Mutating a minibinder against ribosomal protein uS8

The target is bacterial small ribosomal subunit protein uS8.

Target sequence: MTDPIADFLTRIRNATTAQHRWVEIPASKLKARIALILKTKGYIKDFILVEDGKQGMLRLYLKYLSDGRLEFSQPHRGY

Starting binder: PLSKEERLRAALSRAYIKLFIELIDEAIAAVKKAKGEEEAEKNIEKLASPKKEETIKTYKEIIEEFAKQ

Co-folded model of the target and the binder:
Amino acid sequence: MTDPIADFLTRIRNATTAQHRWVEIPASKLKARIALILKTKGYIKDFILVEDGKQGMLRLYLKYLSDGRLEFSQPHRGY
Amino acid sequence: PLSKEERLRAALSRAYIKLFIELIDEAIAAVKKAKGEEEAEKNIEKLASPKKEETIKTYKEIIEEFAKQ
């Protein structure tokens, strides 16, 4: 029963390695709790619940310690 | 070409990304060792080490939001 959580974390890892601005995964209560832990500890910028008429999607905005002007001079890389 | 300031901020950002990925890798390993969702969440919580009071408030808010929907 832990595979969905490991997949969630792996998607965050991969998106961070590629320096994407956000990652989106199917929502669950446990995934939302984990996302909030990451936000509270300052590891991600924010997260939102995107309503899709079902369980929803969690969108995590990834944090990089630079303004977009200095580090991300390229066009944005939304997922 | 990047200025000195741009290079410094890029280096700081790369260091942060490395620390975050290390946290995520530890969390993945901890989740894979866990026997069930309760243990998995507990393992992740230990790695992140949030303040308990803030964590409890946050869980209540998330659960309440989902219950409304």
């Amino acid at each position: 029963m832990t595979d969905p959580i490991a997949d969630f974390l792996t998607r965050i890892r991969n998106a961070t390695t590629a320096q994407h601005r956000w990652v989106e995964i199917p929502a669950s209560k446990l995934k939302a709790r984990i996302a909030l832990i990451l936000k509270t500890k300052g590891y991600i910028k924010d997260f939102i619940l995107v309503e899709d008429g079902k369980q929803g999607m969690l969108r995590l905005y990834l944090k990089y310690l630079s303004d977009g002007r200095l580090e991300f001079s390229q066009p944005h890389r939304g997922y | 070409p990047l200025s000195k300031e741009e290079r410094l901020r890029a280096a700081l950002s790369r260091a942060y990304i490395k620390l975050f990925i290390e946290l995520i890798d530890e969390a993945i390993a901890a989740v894979k060792k866990a026997k069930g969702e309760e243990e998995a969440e507990k393992n992740i919580e230990k790695l992140a080490s949030p303040k308990k009071e803030e964590t409890i408030k946050t869980y209540k808010e998330i659960i309440e939001e989902f219950a409304k929907q």

Every structure and binding effect here is computed rather than measured.

Is A10K + Y16I + I44Q worth making? On the binder's first helix, Ala10 has no stable contact, while Tyr16 hydrogen-bonds to the target's Tyr43 backbone and lies against Lys63 and Leu65. Ile44, on the second helix, meets target Ile34.

Result: Probably not; binding is predicted to fall sharply, and the start remains the working design. No reliable bound structure emerges. Losing an aromatic ring and a nonpolar contact could explain this, but the mutations cannot be judged separately.

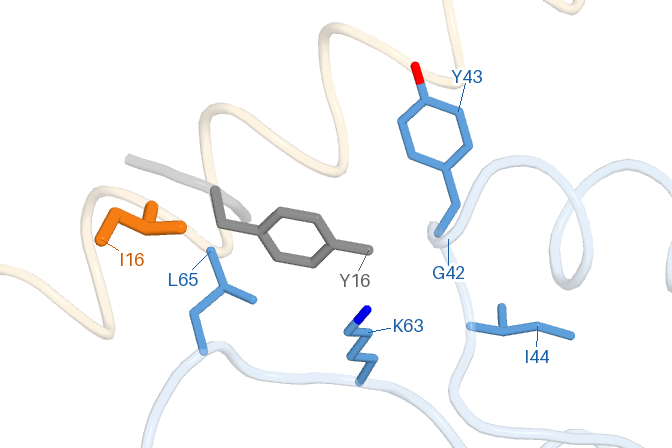
Y16I overlaid on the earlier pose near target Tyr43, Lys63 and Leu65, with the old side chain gray, the new orange and the target blue. Throughout, dashed lines are the polar contacts of just the one model drawn; a bond that most other predictions lack is treated as absent in the text.

Does I21Q + I28Y + F66L compromise binding? On the first helix, Ile21 touches target Arg13 and Thr17, and Ile28 touches target Leu9 and Thr10. Second-helix Phe66 has no lasting contact.

Result: Yes, predicted binding is badly compromised, and the variant cannot be placed with confidence. Added polarity at 21 or bulk at 28 may disrupt packing, though an effect of F66L on the fold is also possible.

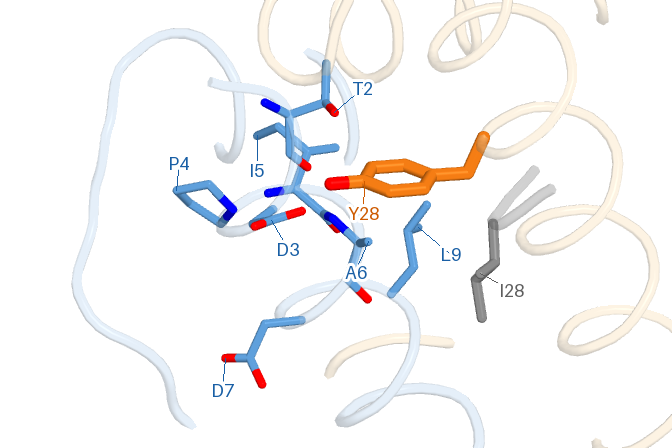
I28Y overlaid on the earlier pose near target Ile5, Ala6 and Leu9.

Is the S13N variant worse at binding than the working design? First-helix Ser13 only grazes the target's loop at Tyr64, Leu65 and Ser66.

Result: No, it is predicted to be better, and S13N is kept. Asn13 hydrogen-bonds to the backbone of target Leu65, probably because its amide reaches farther than serine's hydroxyl. The gain comes despite binder Tyr16 losing its bond to target Tyr43.

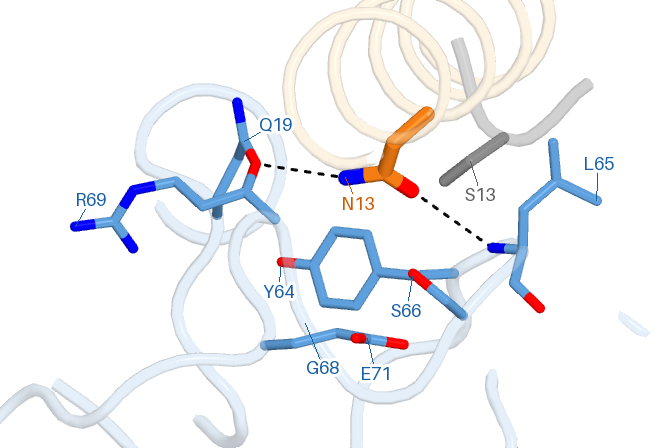
S13N beside target Tyr64, Leu65 and Ser66.

Would you expect Y16R + D25F + E45K to help the binder engage? Tyr16 lies along target Lys63, Tyr64 and Leu65, and first-helix Asp25 forms a salt bridge with target Arg13. Second-helix Glu45 touches target Ile37 and has a backbone hydrogen bond to Lys41.

Result: No, it is expected to hinder engagement severely, leaving no dependable pose. Each mutation adds net positive charge near a basic target residue, so repulsion is plausible, though none is tested alone.

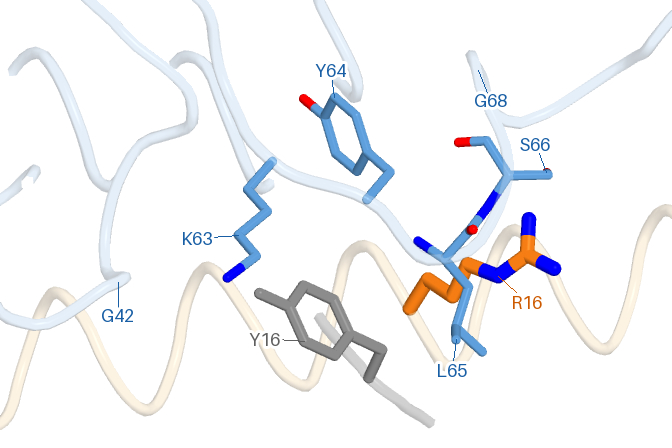
Y16R overlaid on the earlier pose near target Lys63, Tyr64 and Leu65.

Is A40L worthwhile? Ala40, on the second helix, just brushes target Ile5.

Result: Probably not; predicted binding falls. Leu40 reaches target Ile5, Leu30 and Ile34, but binder Lys32 loses target Ala6. The larger side chain may gain its contacts by nudging the neighboring helix out of place.

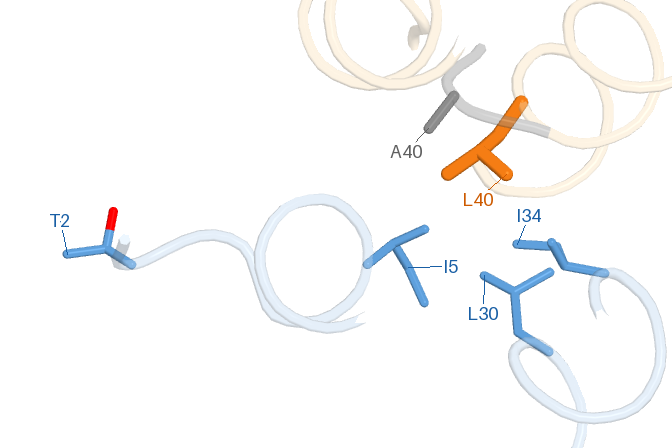
A40L among target Ile5, Leu30 and Ile34.

Does V31L compromise binding? First-helix Val31 rests against target Ile5 and Ala6.

Result: Yes, the predicted loss is large, with no trustworthy bound arrangement. Both side chains are nonpolar, which suggests a snug site with too little room for leucine.

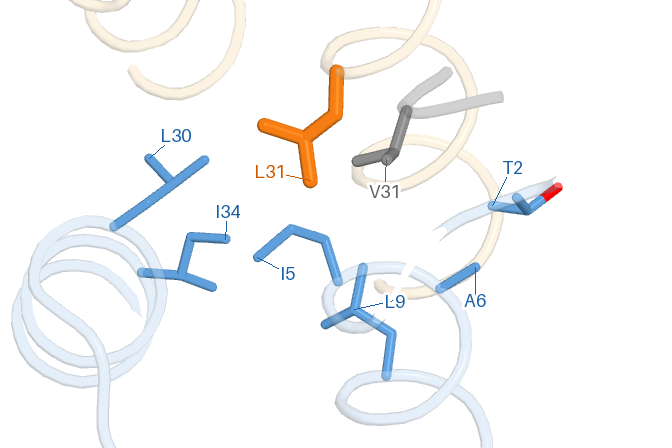
V31L near target Thr2, Ile5 and Ala6.

Does the I24R variant bind worse than the working design? First-helix Ile24 sits against target Arg13 and Tyr43.

Result: Yes, it is predicted to be far worse, and its placement is uncertain. Arginine probably brings a positive charge into a largely nonpolar site, right beside the target's own Arg13.

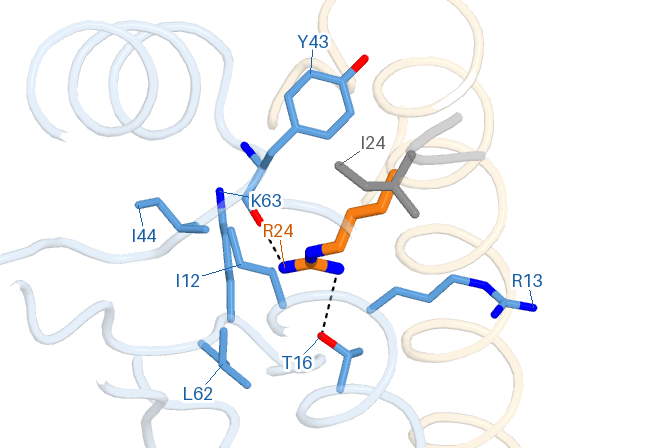
I24R near target Ile12, Arg13 and Tyr43.

Should R9Q help the binder engage? First-helix Arg9 has no consistent target partner in the working design.

Result: No, predicted engagement seems unaffected, so Arg9 stays. Gln9 only skims target Ser66 and Leu70, apparently too lightly to matter.

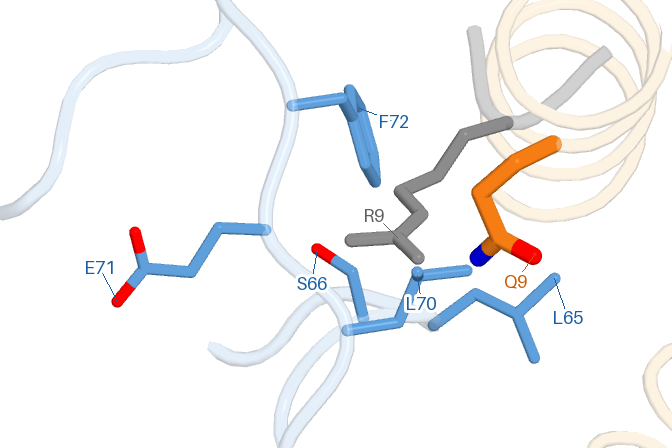
R9Q near target Leu65, Ser66 and Leu70.

Is R9M + Y16H + E41Y worth trying? Arg9 is still unengaged, and Tyr16 lies along target Lys63 to Leu65. The binder's second-helix Glu41 touches target Leu30 and forms a salt bridge with Arg33.

Result: Probably, yes. A gain in binding is predicted, and all three are carried forward. Met9 meets target Leu65, His16 hydrogen-bonds to the target's Lys63 backbone, and Tyr41 spans target Leu30, Arg33 and Ile37. Binder Glu38 takes over the salt bridge, and Val31 picks up target Thr2. Added packing with the charge pairing preserved may explain the gain, but no single mutation can be credited.

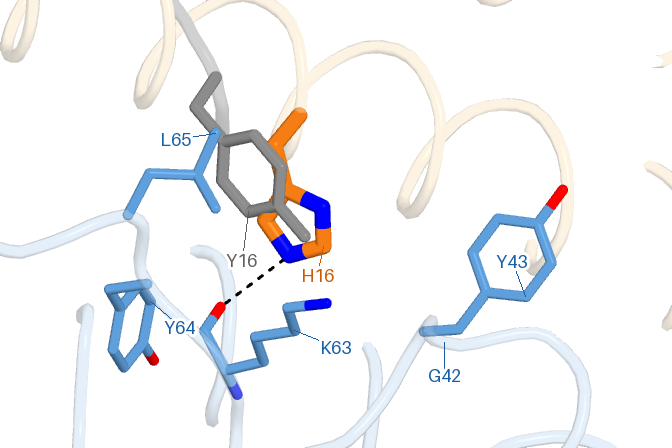
Y16H beside target Tyr43, Lys63 and Leu65.

Does E6Q compromise binding? Glu6, early in the first helix, forms a salt bridge with target Arg69.

Result: No, predicted binding is intact but no better, so Glu6 stays. Gln6 holds no stable contact, suggesting that this peripheral charge pair contributes little, as is common where water competes.

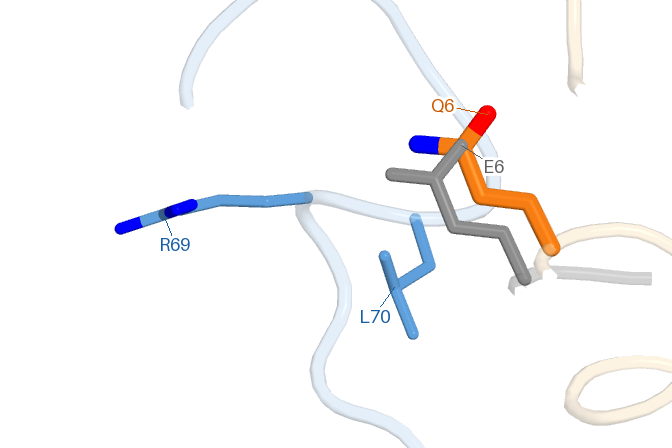
E6Q near target Arg69 and Leu70.

Is the I28T + E37A + A40R variant a weaker binder than the working design? Ile28 meets target Leu9 and Thr10. On the second helix, Glu37 touches target Met1 and Leu30, and Ala40 grazes target Thr2.

Result: Yes, much weaker by prediction. Ala37 keeps target Leu30, Arg40 pairs with target Asp3, and binder Ser49 hydrogen-bonds to target Lys41. However, Thr28 hardly reaches target Ala6 and Leu9, and binder Val31 loses target Thr2 and Ala6. The new polar links seem unable to repay the lost packing, whichever mutation is responsible.

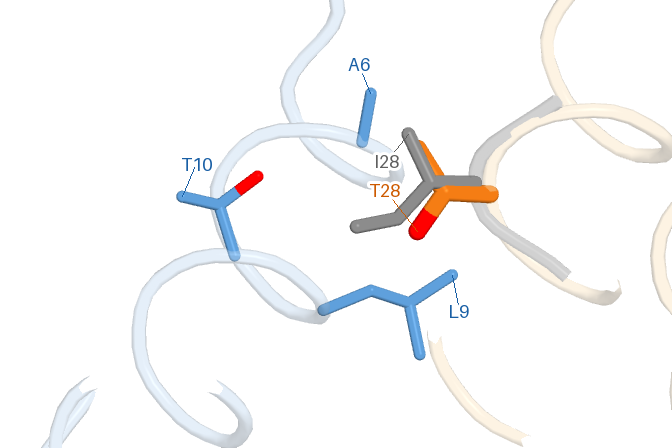
I28T near target Ala6, Leu9 and Thr10.

Would you expect Y41V to help? Binder Tyr41 covers target Leu30, Arg33 and Ile37.

Result: No, modelled engagement is about the same, and Tyr41 stays. Val41 retains target Leu30 and Arg33; binder Ala48 gains target Lys41 and Tyr43, while Val31 loses target Ala6. The aromatic ring therefore seems dispensable.

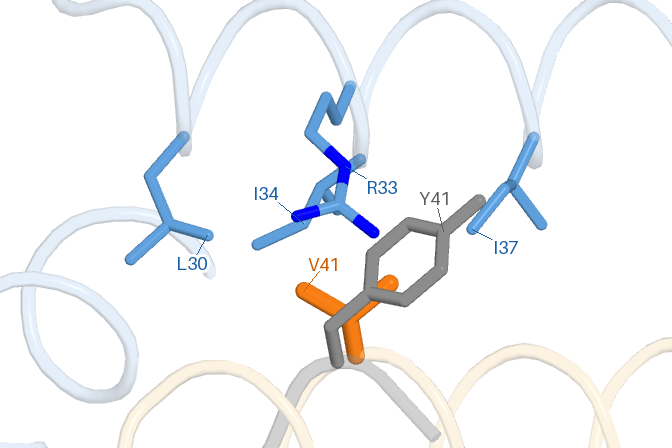
Y41V beside target Leu30, Arg33 and Ile37.

Is L23M worth making? First-helix Leu23 leans on target Tyr43.

Result: Not for binding; no change is expected, and Leu23 stays. Met23 meets the same tyrosine, and binder Ile44 gains target Leu9. Either nonpolar side chain appears adequate.

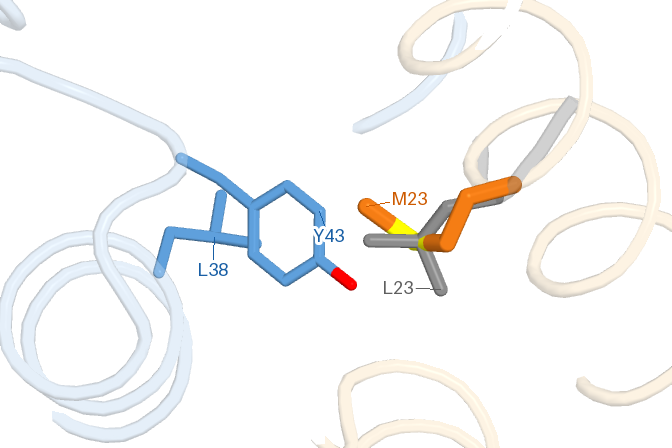
L23M near target Leu38 and Tyr43.

Does I24L compromise binding? Binder Ile24 now contacts target Leu9 and Arg13.

Result: It doesn't; it strengthens predicted binding and joins the working design. Leu24 touches target Ile12 and Arg13, and binder Phe20 gains target Leu38. Unlike arginine, leucine keeps the site nonpolar, and its different branching probably lets the helix settle more closely.

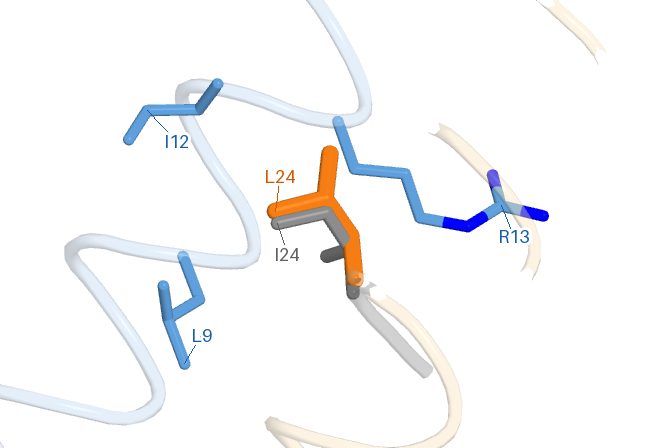
I24L among target Leu9, Ile12 and Arg13.

Is E6Q worse at binding than this updated working design? Binder Glu6 now rests against target Leu70.

Result: No, the two are predicted to be comparable, and Glu6 remains. Gln6 again finds no lasting partner, supporting a minor role for this position.

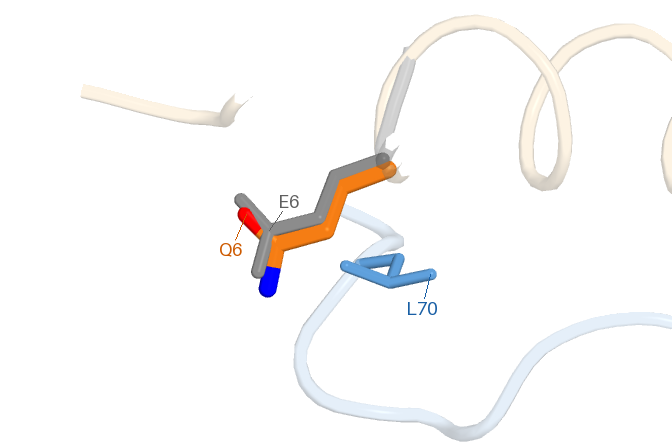
E6Q near target Leu70.

Would you expect Y59F to help the binder engage? Second-helix Tyr59 contacts target Leu65.

Result: Yes, it is predicted to help greatly, and it is kept. Phe59 still meets target Leu65. Elsewhere, binder Ile17 gains target Thr16, Ser49 hydrogen-bonds to target Lys41, and Lys51 makes a backbone hydrogen bond to target Tyr43. Removing the hydroxyl may spare the cost of burying a polar group, though the unchanged local contact does not explain so large a gain.

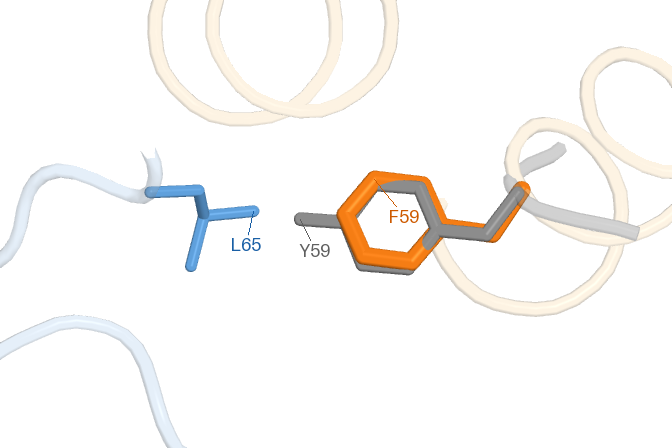
Y59F beside target Leu65.

Is F20N worthwhile? First-helix Phe20 sits among target Ile12, Thr16, Leu38, Tyr43 and Ile44.

Result: Probably not; binding is predicted to drop steeply. Asn20 hydrogen-bonds to the target's Tyr43 backbone but gives up the ring's packing, and binder Asn13, His16 and Ile17 each lose a contact. A small amide probably cannot fill this hydrophobic pocket, and contacts gained elsewhere do not compensate.

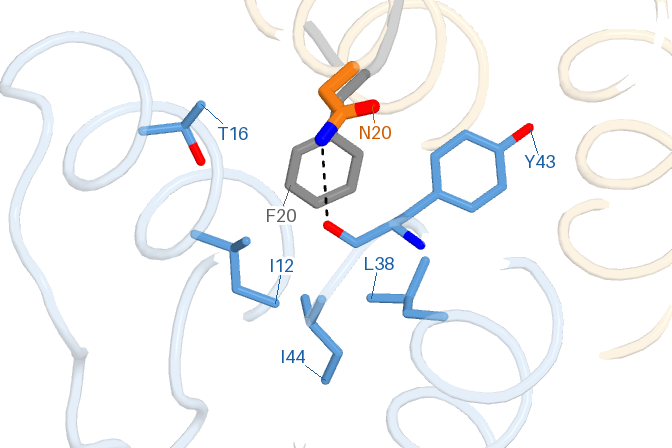
F20N among target Ile12, Leu38, Tyr43 and Ile44.

Does K51R compromise binding? Second-helix Lys51 lies against target Tyr43 and makes a backbone hydrogen bond to it.

Result: Yes, predicted binding weakens, so Lys51 stays. Arg51 scarcely reaches that tyrosine, binder Ser49 and Lys52 lose contacts with target Lys41, and Ile17 loses target Thr16. Since charge is conserved, arginine's broader tip may simply fit less well.

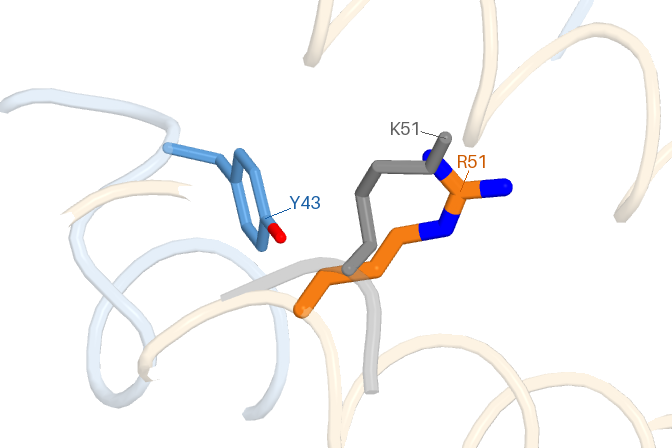
K51R beside target Tyr43.

The best design overall carries R9M + S13N + Y16H + I24L + E41Y + Y59F. It is predicted to bind far better than the start, with a confidently modelled interface.

Final binder: PLSKEERLMAALNRAHIKLFIELLDEAIAAVKKAKGEEEAYKNIEKLASPKKEETIKTFKEIIEEFAKQ

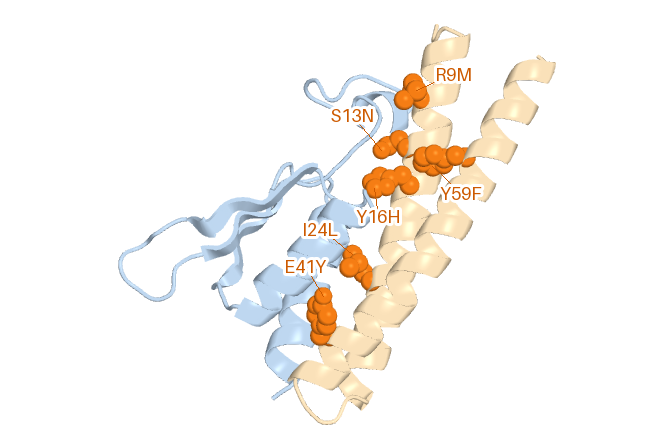
The final complex, with the target pale blue, the binder pale orange and the mutated side chains as orange spheres.

The predictions favor a nonpolar face on the binder's first helix: Phe20 in the pocket around target Ile12, Leu38 and Tyr43, leucine at 24, compact valine at 31, and probably isoleucine at 28. Along the target's Lys63 to Ser66 loop, they favor backbone hydrogen bonds from binder Asn13 and possibly His16, with phenylalanine rather than tyrosine at 59. The best design also keeps a small Ala40, Lys51 against target Tyr43, and acidic Asp25 and Glu38 facing target Arg13 and Arg33. Binder positions 6, 9, 23 and 41 tolerate some change. The predictions argue against extra bulk at 31 or 40, arginine at 24 or 51, and trading the ring at 20 for a small polar group, even one that adds a hydrogen bond.